# Reading a nanobody's interface with a Staphylococcus PqqD family protein

The surface this nanobody covers on its target, a PqqD family protein from Staphylococcus, joins a stretch of β-strand to neighbouring helices, where hydrophobic side chains lie among charged ones. All structures and binding effects here are computed estimates, which only experiments could confirm.

Target: MTLKKNLFVKYRTLNESGFLIKNNQAYQIDEVGILIWENIDGINNEEDIINIVSAKFNKEKKDIESDVKEFIKELYKNKLIE

Starting nanobody: EVQLVESGGGLVQPGGSLRLSCAASGVNFRSYAAGWFRQAPGKGREFVATHGGGYLRDRTNYADSVKGRFTISRDNAGNSVYLQMNSLRAEDTAVYYCLFQRGYGVRPLDAPDYWGQGTQVTVSS

In silico complex, binder last:
Amino acid sequence: MTLKKNLFVKYRTLNESGFLIKNNQAYQIDEVGILIWENIDGINNEEDIINIVSAKFNKEKKDIESDVKEFIKELYKNKLIE
Amino acid sequence: EVQLVESGGGLVQPGGSLRLSCAASGVNFRSYAAGWFRQAPGKGREFVATHGGGYLRDRTNYADSVKGRFTISRDNAGNSVYLQMNSLRAEDTAVYYCLFQRGYGVRPLDAPDYWGQGTQVTVSS
Repeated sequence: MTLKKNLFVKYRTLNESGFLIKNNQAYQIDEVGILIWENIDGINNEEDIINIVSAKFNKEKKDIESDVKEFIKELYKNKLIE
Repeated sequence: EVQLVESGGGLVQPGGSLRLSCAASGVNFRSYAAGWFRQAPGKGREFVATHGGGYLRDRTNYADSVKGRFTISRDNAGNSVYLQMNSLRAEDTAVYYCLFQRGYGVRPLDAPDYWGQGTQVTVSS
């Protein structure tokens, strides 16, 4: 199942931090979160995102898989993705 | 409620070692960056070490004054973070505080940081 951003979320970066704004609530994400967010495009699925993070940060998939899944789950919980 | 309980402080001779522990409850530990700060008498709180939570579990940073002597680690299963302090010096004398900050998840900008109550480390001959 591919991942798709909520159309009403505003996204901005400052230095090495990302900011997601929905309604009047703002959320901060770090450089890993930025990579995940920028690769949620309606085409990539969760496994694709895991592979992208693994390659970018030179980490084994088994070492980062659960963390990427948790981040995606948090995006759903906060209705930042659909 | 979130609670942080530090332990492992005490009196030790110069050159000695101590291991500090910080146990967290009431929080999803995997989503937090954890760190240690210290405060010597008459000074502000000084950064010591951080261990990234969540997305890059082994990312660590240290203050220059402790590099090579202190090691931060964490045990996600036990909801704990540790600071191994070796080659202790008199200038390491301080109250050591653990800090949990949601740095690697989707964090509301106004979410609070969580601090422990502190544990005293005294390095004296």

Numbering runs sequentially along each chain, without an antibody scheme. Initially, the binder's CDR1 and CDR2 loops meet the helical side, while CDR3 pairs its backbone with the target's Ala26 and Gln28. Each trial alters the running best, beginning with this design.

## The strand and the rim

What happens when CDR2 takes p.Asp58Leu and CDR3 takes p.Arg107Tyr and p.Pro108Met? The combination is predicted to be damaging. In the starting design, Asp58 forms a salt bridge with target Lys59, Arg107 pairs backbones with target Gln28, and Pro108 rests on target Tyr27. The variant cannot be placed reliably, and no single swap can be blamed.

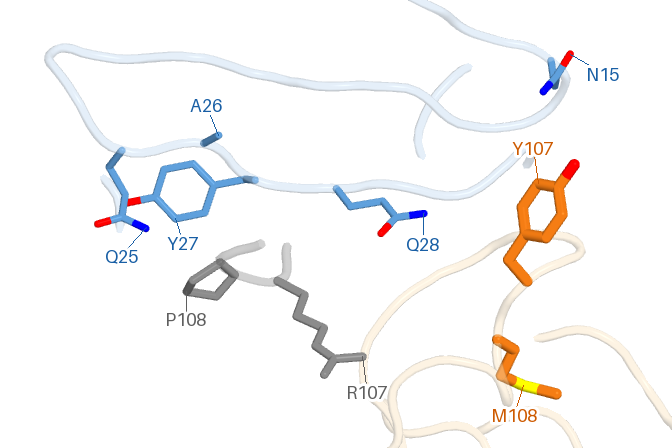
Binder swaps p.Arg107Tyr and p.Pro108Met, overlaid on the earlier pose near target Tyr27 and Gln28, with old side chains gray, new ones orange and target residues blue. Dashes in these pictures mark polar contacts in a single prediction; the text follows the consensus of the predictions, so the two can differ.

How does p.Ser31Asn fare in CDR1? It is predicted to be tolerated. Serine has no lasting contact, whereas the longer asparagine hydrogen-bonds to target Glu70. An exposed bond may gain little over bonding to water, and the running best stays unchanged.

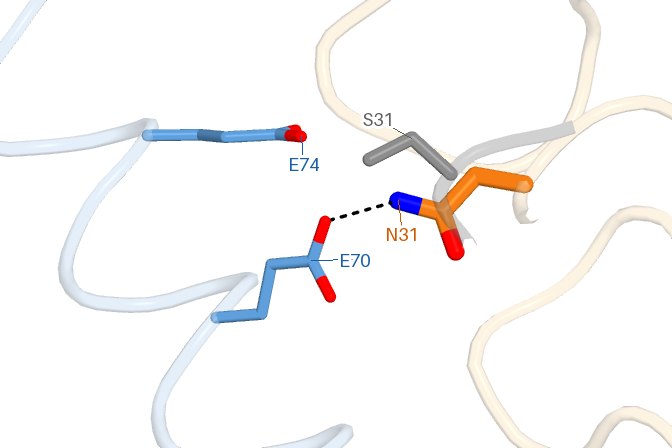
Binder swap p.Ser31Asn with target Glu70 and Glu74.

And p.Arg30Lys, next door? This swap is predicted to be neutral and is not kept. Arginine forms a salt bridge with target Asp67, while lysine only grazes target Ser66 and Asp67, suggesting that the bridge contributes little.

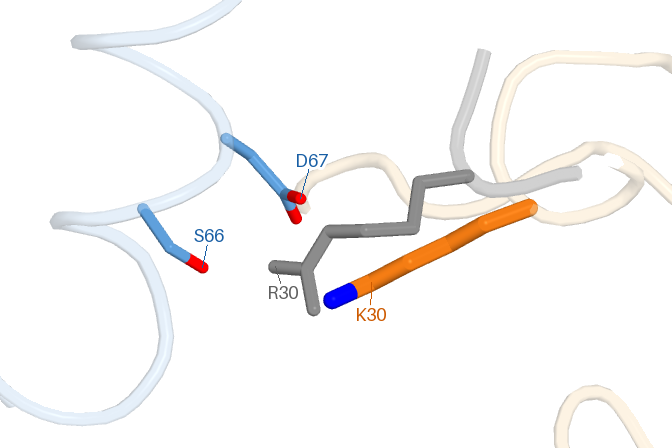
Binder swap p.Arg30Lys with target Ser66 and Asp67.

What does p.Pro108Ile do in CDR3? It is predicted to be damaging. Proline lies against target Tyr27, and with isoleucine no dependable pose emerges. Both are nonpolar, so the missing feature may be the ring that restrains proline's backbone.

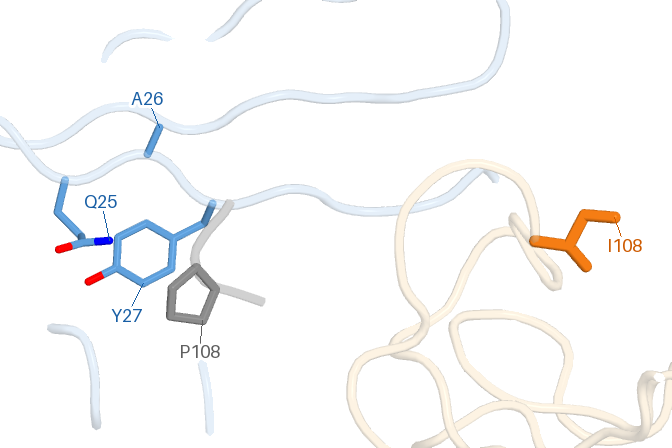
Binder swap p.Pro108Ile, overlaid on the earlier pose beside target Gln25, Ala26 and Tyr27.

## The helical face and the adjoining strand

What follows from p.Tyr55Phe and p.Arg57Tyr in CDR2, with p.Leu109Val in CDR3? Together they are predicted to be advantageous, and they enter the running best. Tyr55 lies on target Val32, Asp67 and Phe71. Without the hydroxyl, Phe55 settles among target Val32, Val53, Phe57, Lys59 and Ile64, and makes a backbone hydrogen bond to Asp67.

Binder position 57 gives up its salt bridge to target Asp67 and its bond to the Asp63 backbone, with no steady replacement. Val109 keeps leucine's contacts with target Phe19 and Ala26 and adds Tyr27. Better hydrophobic packing plausibly explains the gain, but the swaps are not tested separately.

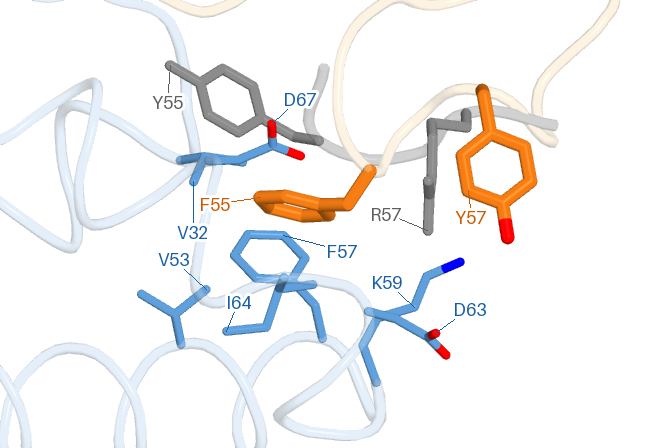
Binder swaps p.Tyr55Phe and p.Arg57Tyr, with the old binder overlaid on the new pose, near target Val32, Phe57, Ile64 and Asp67.

What is the effect of p.Val106Glu in CDR3? It is predicted to be severely damaging. Valine nestles against target Tyr27, Phe71, Glu74 and Leu75, with a backbone hydrogen bond to Glu74. The glutamate variant has no reliable pose, probably because it brings negative charge into a largely nonpolar site beside another acid.

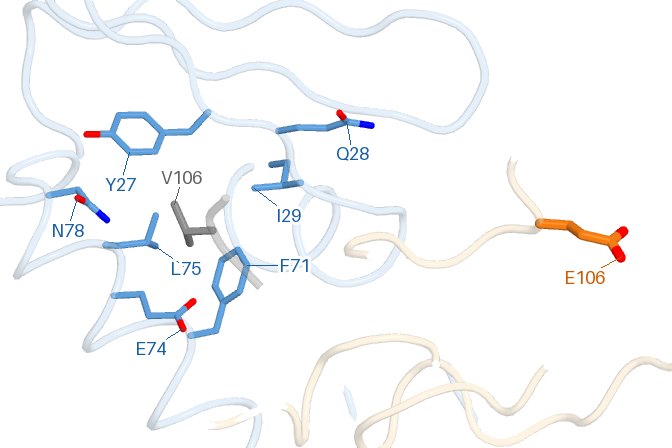
Binder swap p.Val106Glu, overlaid on the earlier pose among target Tyr27, Phe71, Glu74 and Leu75.

How about p.Arg107Gly, one position along? The swap is predicted to be highly damaging. In the running best, arginine pairs backbones with target Gln28 and forms a salt bridge with Glu74. With glycine, the binder's placement is uncertain. Glycine could make the same backbone bond, but its flexibility may unsettle the strand.

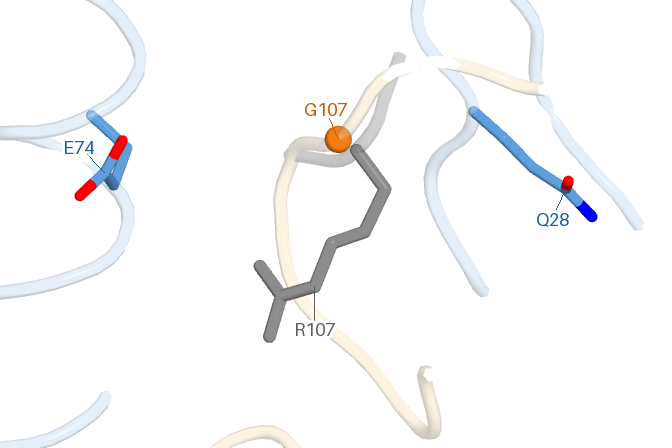
Binder swap p.Arg107Gly with target Gln28 and Glu74.

What comes of p.Phe55Lys in CDR2 with p.Arg102Lys and p.Gly103Phe in CDR3? The set is predicted to be tolerated and is not carried forward. Lys55 leaves the hydrophobic patch for target Asp63, keeping the backbone bond to Asp67. Position 102 trades a hydrogen bond with target Gln28 for a salt bridge with Glu74. Gly103 brushes target Asp30, whereas Phe103 finds no stable partner.

Elsewhere, binder Leu56 gains contacts with target Ile64 and Asp67, and binder Ser31 with Glu74, while binder Tyr104 loses Asp67 and Phe71. These gains and losses may cancel.

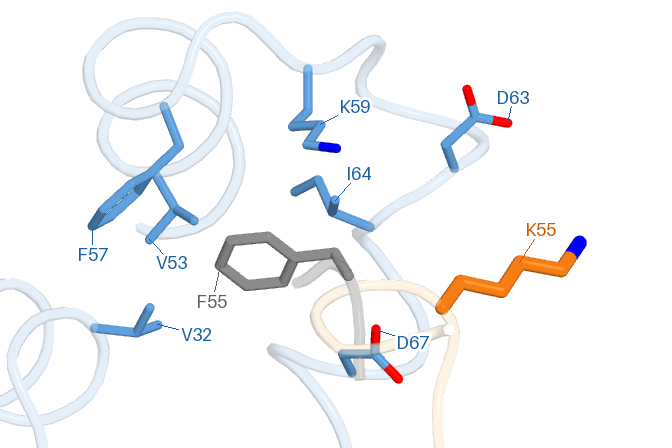
Binder swap p.Phe55Lys with target Val32, Phe57, Asp63, Ile64 and Asp67.

Where do p.Phe55Tyr, p.Arg107Trp and p.Val109Gln lead, across the same two loops? They too are predicted to be tolerated, leaving the running best as it is. Tyr55 shifts from the patch to target Asp63, while binder Leu56 picks up Ile64 and Asp67, perhaps compensating. Trp107 loses the bridge to target Glu74, Gln109 loses target Phe19 and Tyr27, and binder Pro108 also leaves Tyr27. Both backbone pairings with the target strand survive.

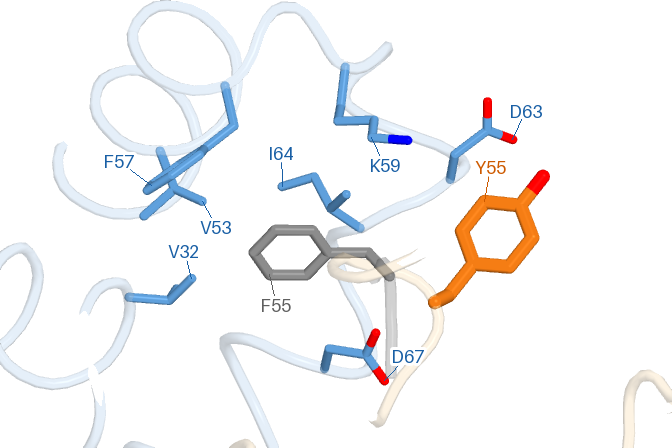
Binder swap p.Phe55Tyr with target Val32, Phe57, Asp63, Ile64 and Asp67.

## Charged flanks and the CDR3 backbone

What does p.Arg59Gly change in CDR2? It is predicted to be damaging. Arginine forms a salt bridge with target Glu31 in the running best, and glycine makes no lasting contact. Losing that charge pair is a likely cause, though added flexibility could contribute.

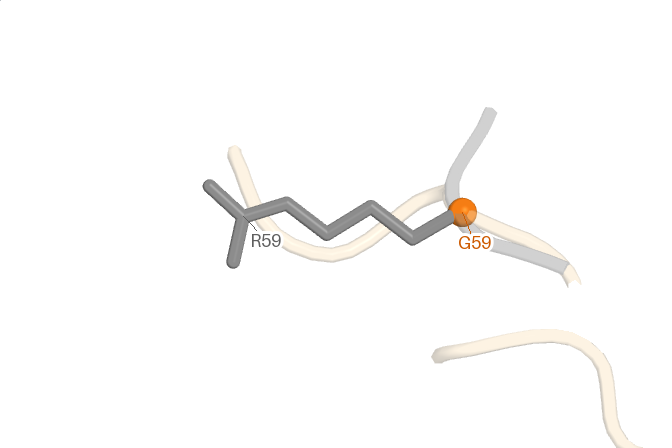
Binder swap p.Arg59Gly, with the old binder overlaid on the new pose and no target residue near enough to draw.

How does CDR3 respond to p.Pro108Asn? The result is predicted to be damaging. Asparagine keeps the contact with target Tyr27 and adds a hydrogen bond to Gln25, while binder Phe55 trades target Lys59 for Val68. These contacts do not explain the decline, which again suggests a role for proline's rigidity.

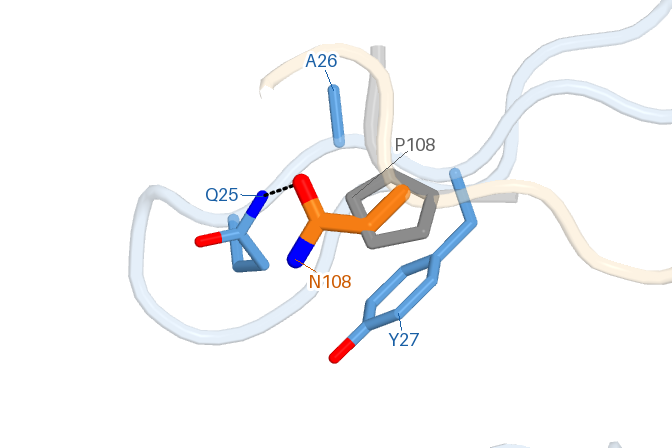
Binder swap p.Pro108Asn with target Gln25, Ala26 and Tyr27.

What about p.Arg102Thr, earlier in that loop? This swap is predicted to be damaging. Arginine lies against target Gln28 and hydrogen-bonds to it, whereas threonine holds no steady contact, probably because it is too short.

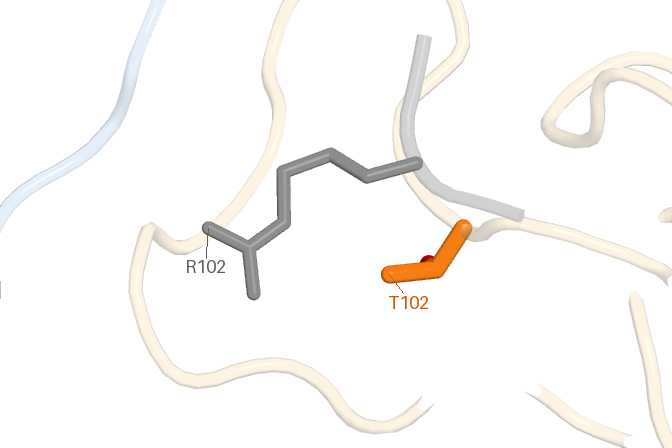
Binder swap p.Arg102Thr, with the old binder overlaid on the new pose and no target residue near enough to draw.

What if p.Arg102Thr comes with p.Val106Ile and p.Pro108Val? This CDR3 trio is predicted to be strongly damaging. It alters the residues that meet target Gln28, the Phe71 and Leu75 site, and Tyr27, and no trustworthy pose results. Threonine is already unfavorable alone and proline is lost again, so isoleucine's own effect is unknown.

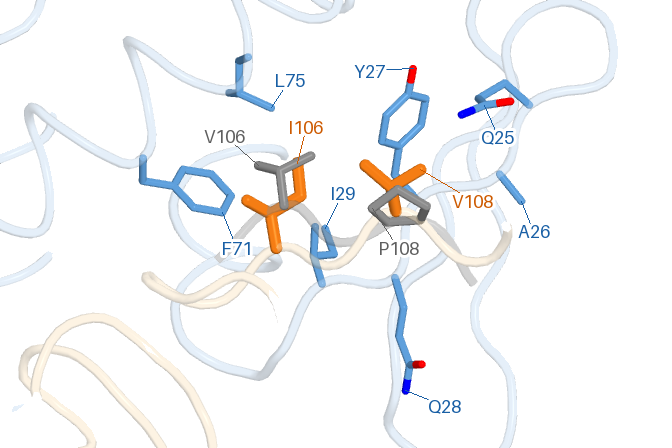
Binder swaps p.Val106Ile and p.Pro108Val with target Tyr27, Gln28, Phe71 and Leu75.

## Where the loops meet helix and strand

How does p.Tyr104Met fare in CDR3? It is predicted to be advantageous and joins the running best. Tyrosine touches target Asp30, Val32, Asp67 and Phe71 and hydrogen-bonds to the Asp67 backbone. Methionine retains packing on Val32 and Asp67 and makes a backbone hydrogen bond to Asp30. Its slim, flexible chain may fit between the helices more easily than a ring.

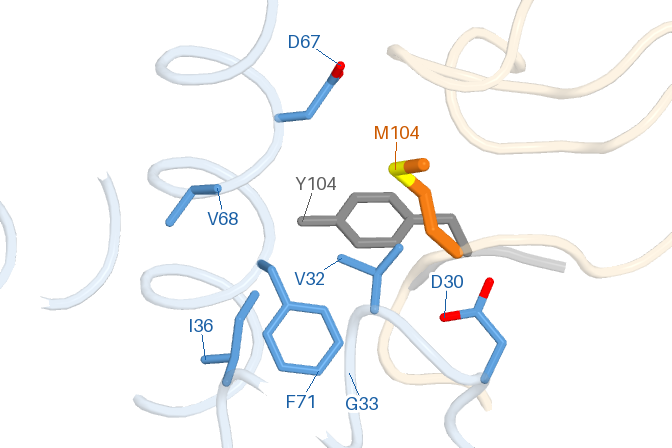
Binder swap p.Tyr104Met with target Asp30, Val32, Asp67 and Phe71.

What results from p.Gly54Tyr and p.Arg59Tyr in CDR2 with p.Arg102Leu in CDR3? The three are predicted to be severely damaging, and the pose is unresolved. In the running best, Gly54 skims target Asp67, Arg59 pairs with target Glu31, and Arg102 lies on target Gln28. Crowding at position 54 or the loss of either arginine could be responsible.

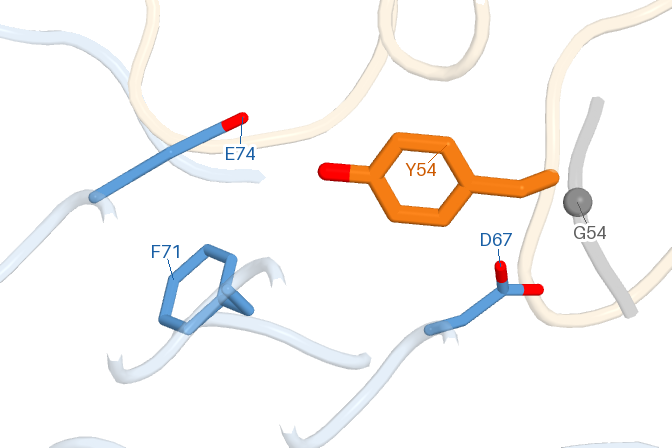
Binder swap p.Gly54Tyr with target Asp67, Phe71 and Glu74.

What does p.Arg107Tyr do on its own in CDR3? It is predicted to be strongly advantageous and is kept. Both residues pair backbones with target Gln28, and binder Pro108 loses its contact with target Tyr27, so the contacts do not explain the gain. Tyrosine's preference for β-strands may help. This swap also appears in the unfavorable first trial, a reminder that a combination's outcome need not apply to each member.

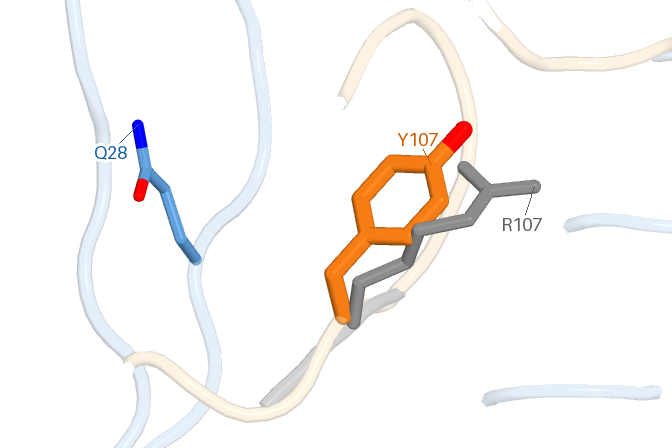
Binder swap p.Arg107Tyr with target Gln28.

## What this target wants

The best design overall carries p.Tyr55Phe, p.Arg57Tyr, p.Tyr104Met, p.Arg107Tyr and p.Leu109Val. It is predicted to bind far better than the start, with a confidently modelled interface.

Final nanobody: EVQLVESGGGLVQPGGSLRLSCAASGVNFRSYAAGWFRQAPGKGREFVATHGGGFLYDRTNYADSVKGRFTISRDNAGNSVYLQMNSLRAEDTAVYYCLFQRGMGVYPVDAPDYWGQGTQVTVSS

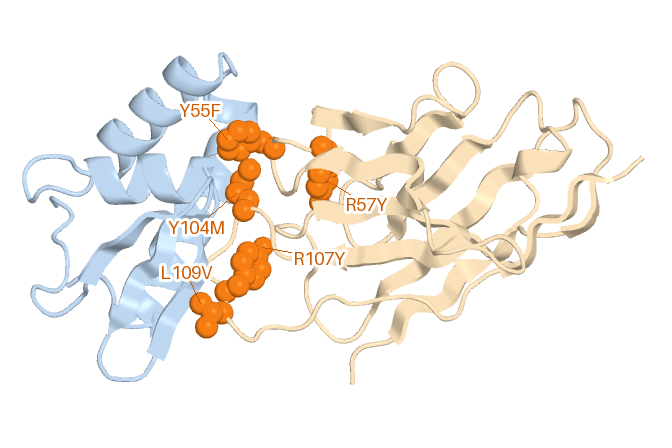
The whole final complex, with the target pale blue, the binder pale orange and side chains that differ from the start as orange spheres.

The predictions favor a CDR3 that pairs its backbone with target Gln28 and Ala26 through binder positions 107 and 109. Tyrosine does best at 107, with a rigid proline at 108. Valine suits 109, though glutamine is tolerated alongside other swaps.

On the helices, they favor a small hydrophobic residue at binder 106, against target Phe71 and Leu75, and flexible methionine at 104, against Val32. Binder Phe55 fills the patch around target Val53 and Ile64, although polar replacements are tolerated in combinations where binder Leu56 gains contacts.

At the edges, the predictions favor long, basic side chains at binder 59 and 102, facing target Glu31 and Gln28, while the CDR1 contacts tested matter little. They argue against an acid at 106, glycine at 107, replacing Pro108, and shortening Arg59 or Arg102.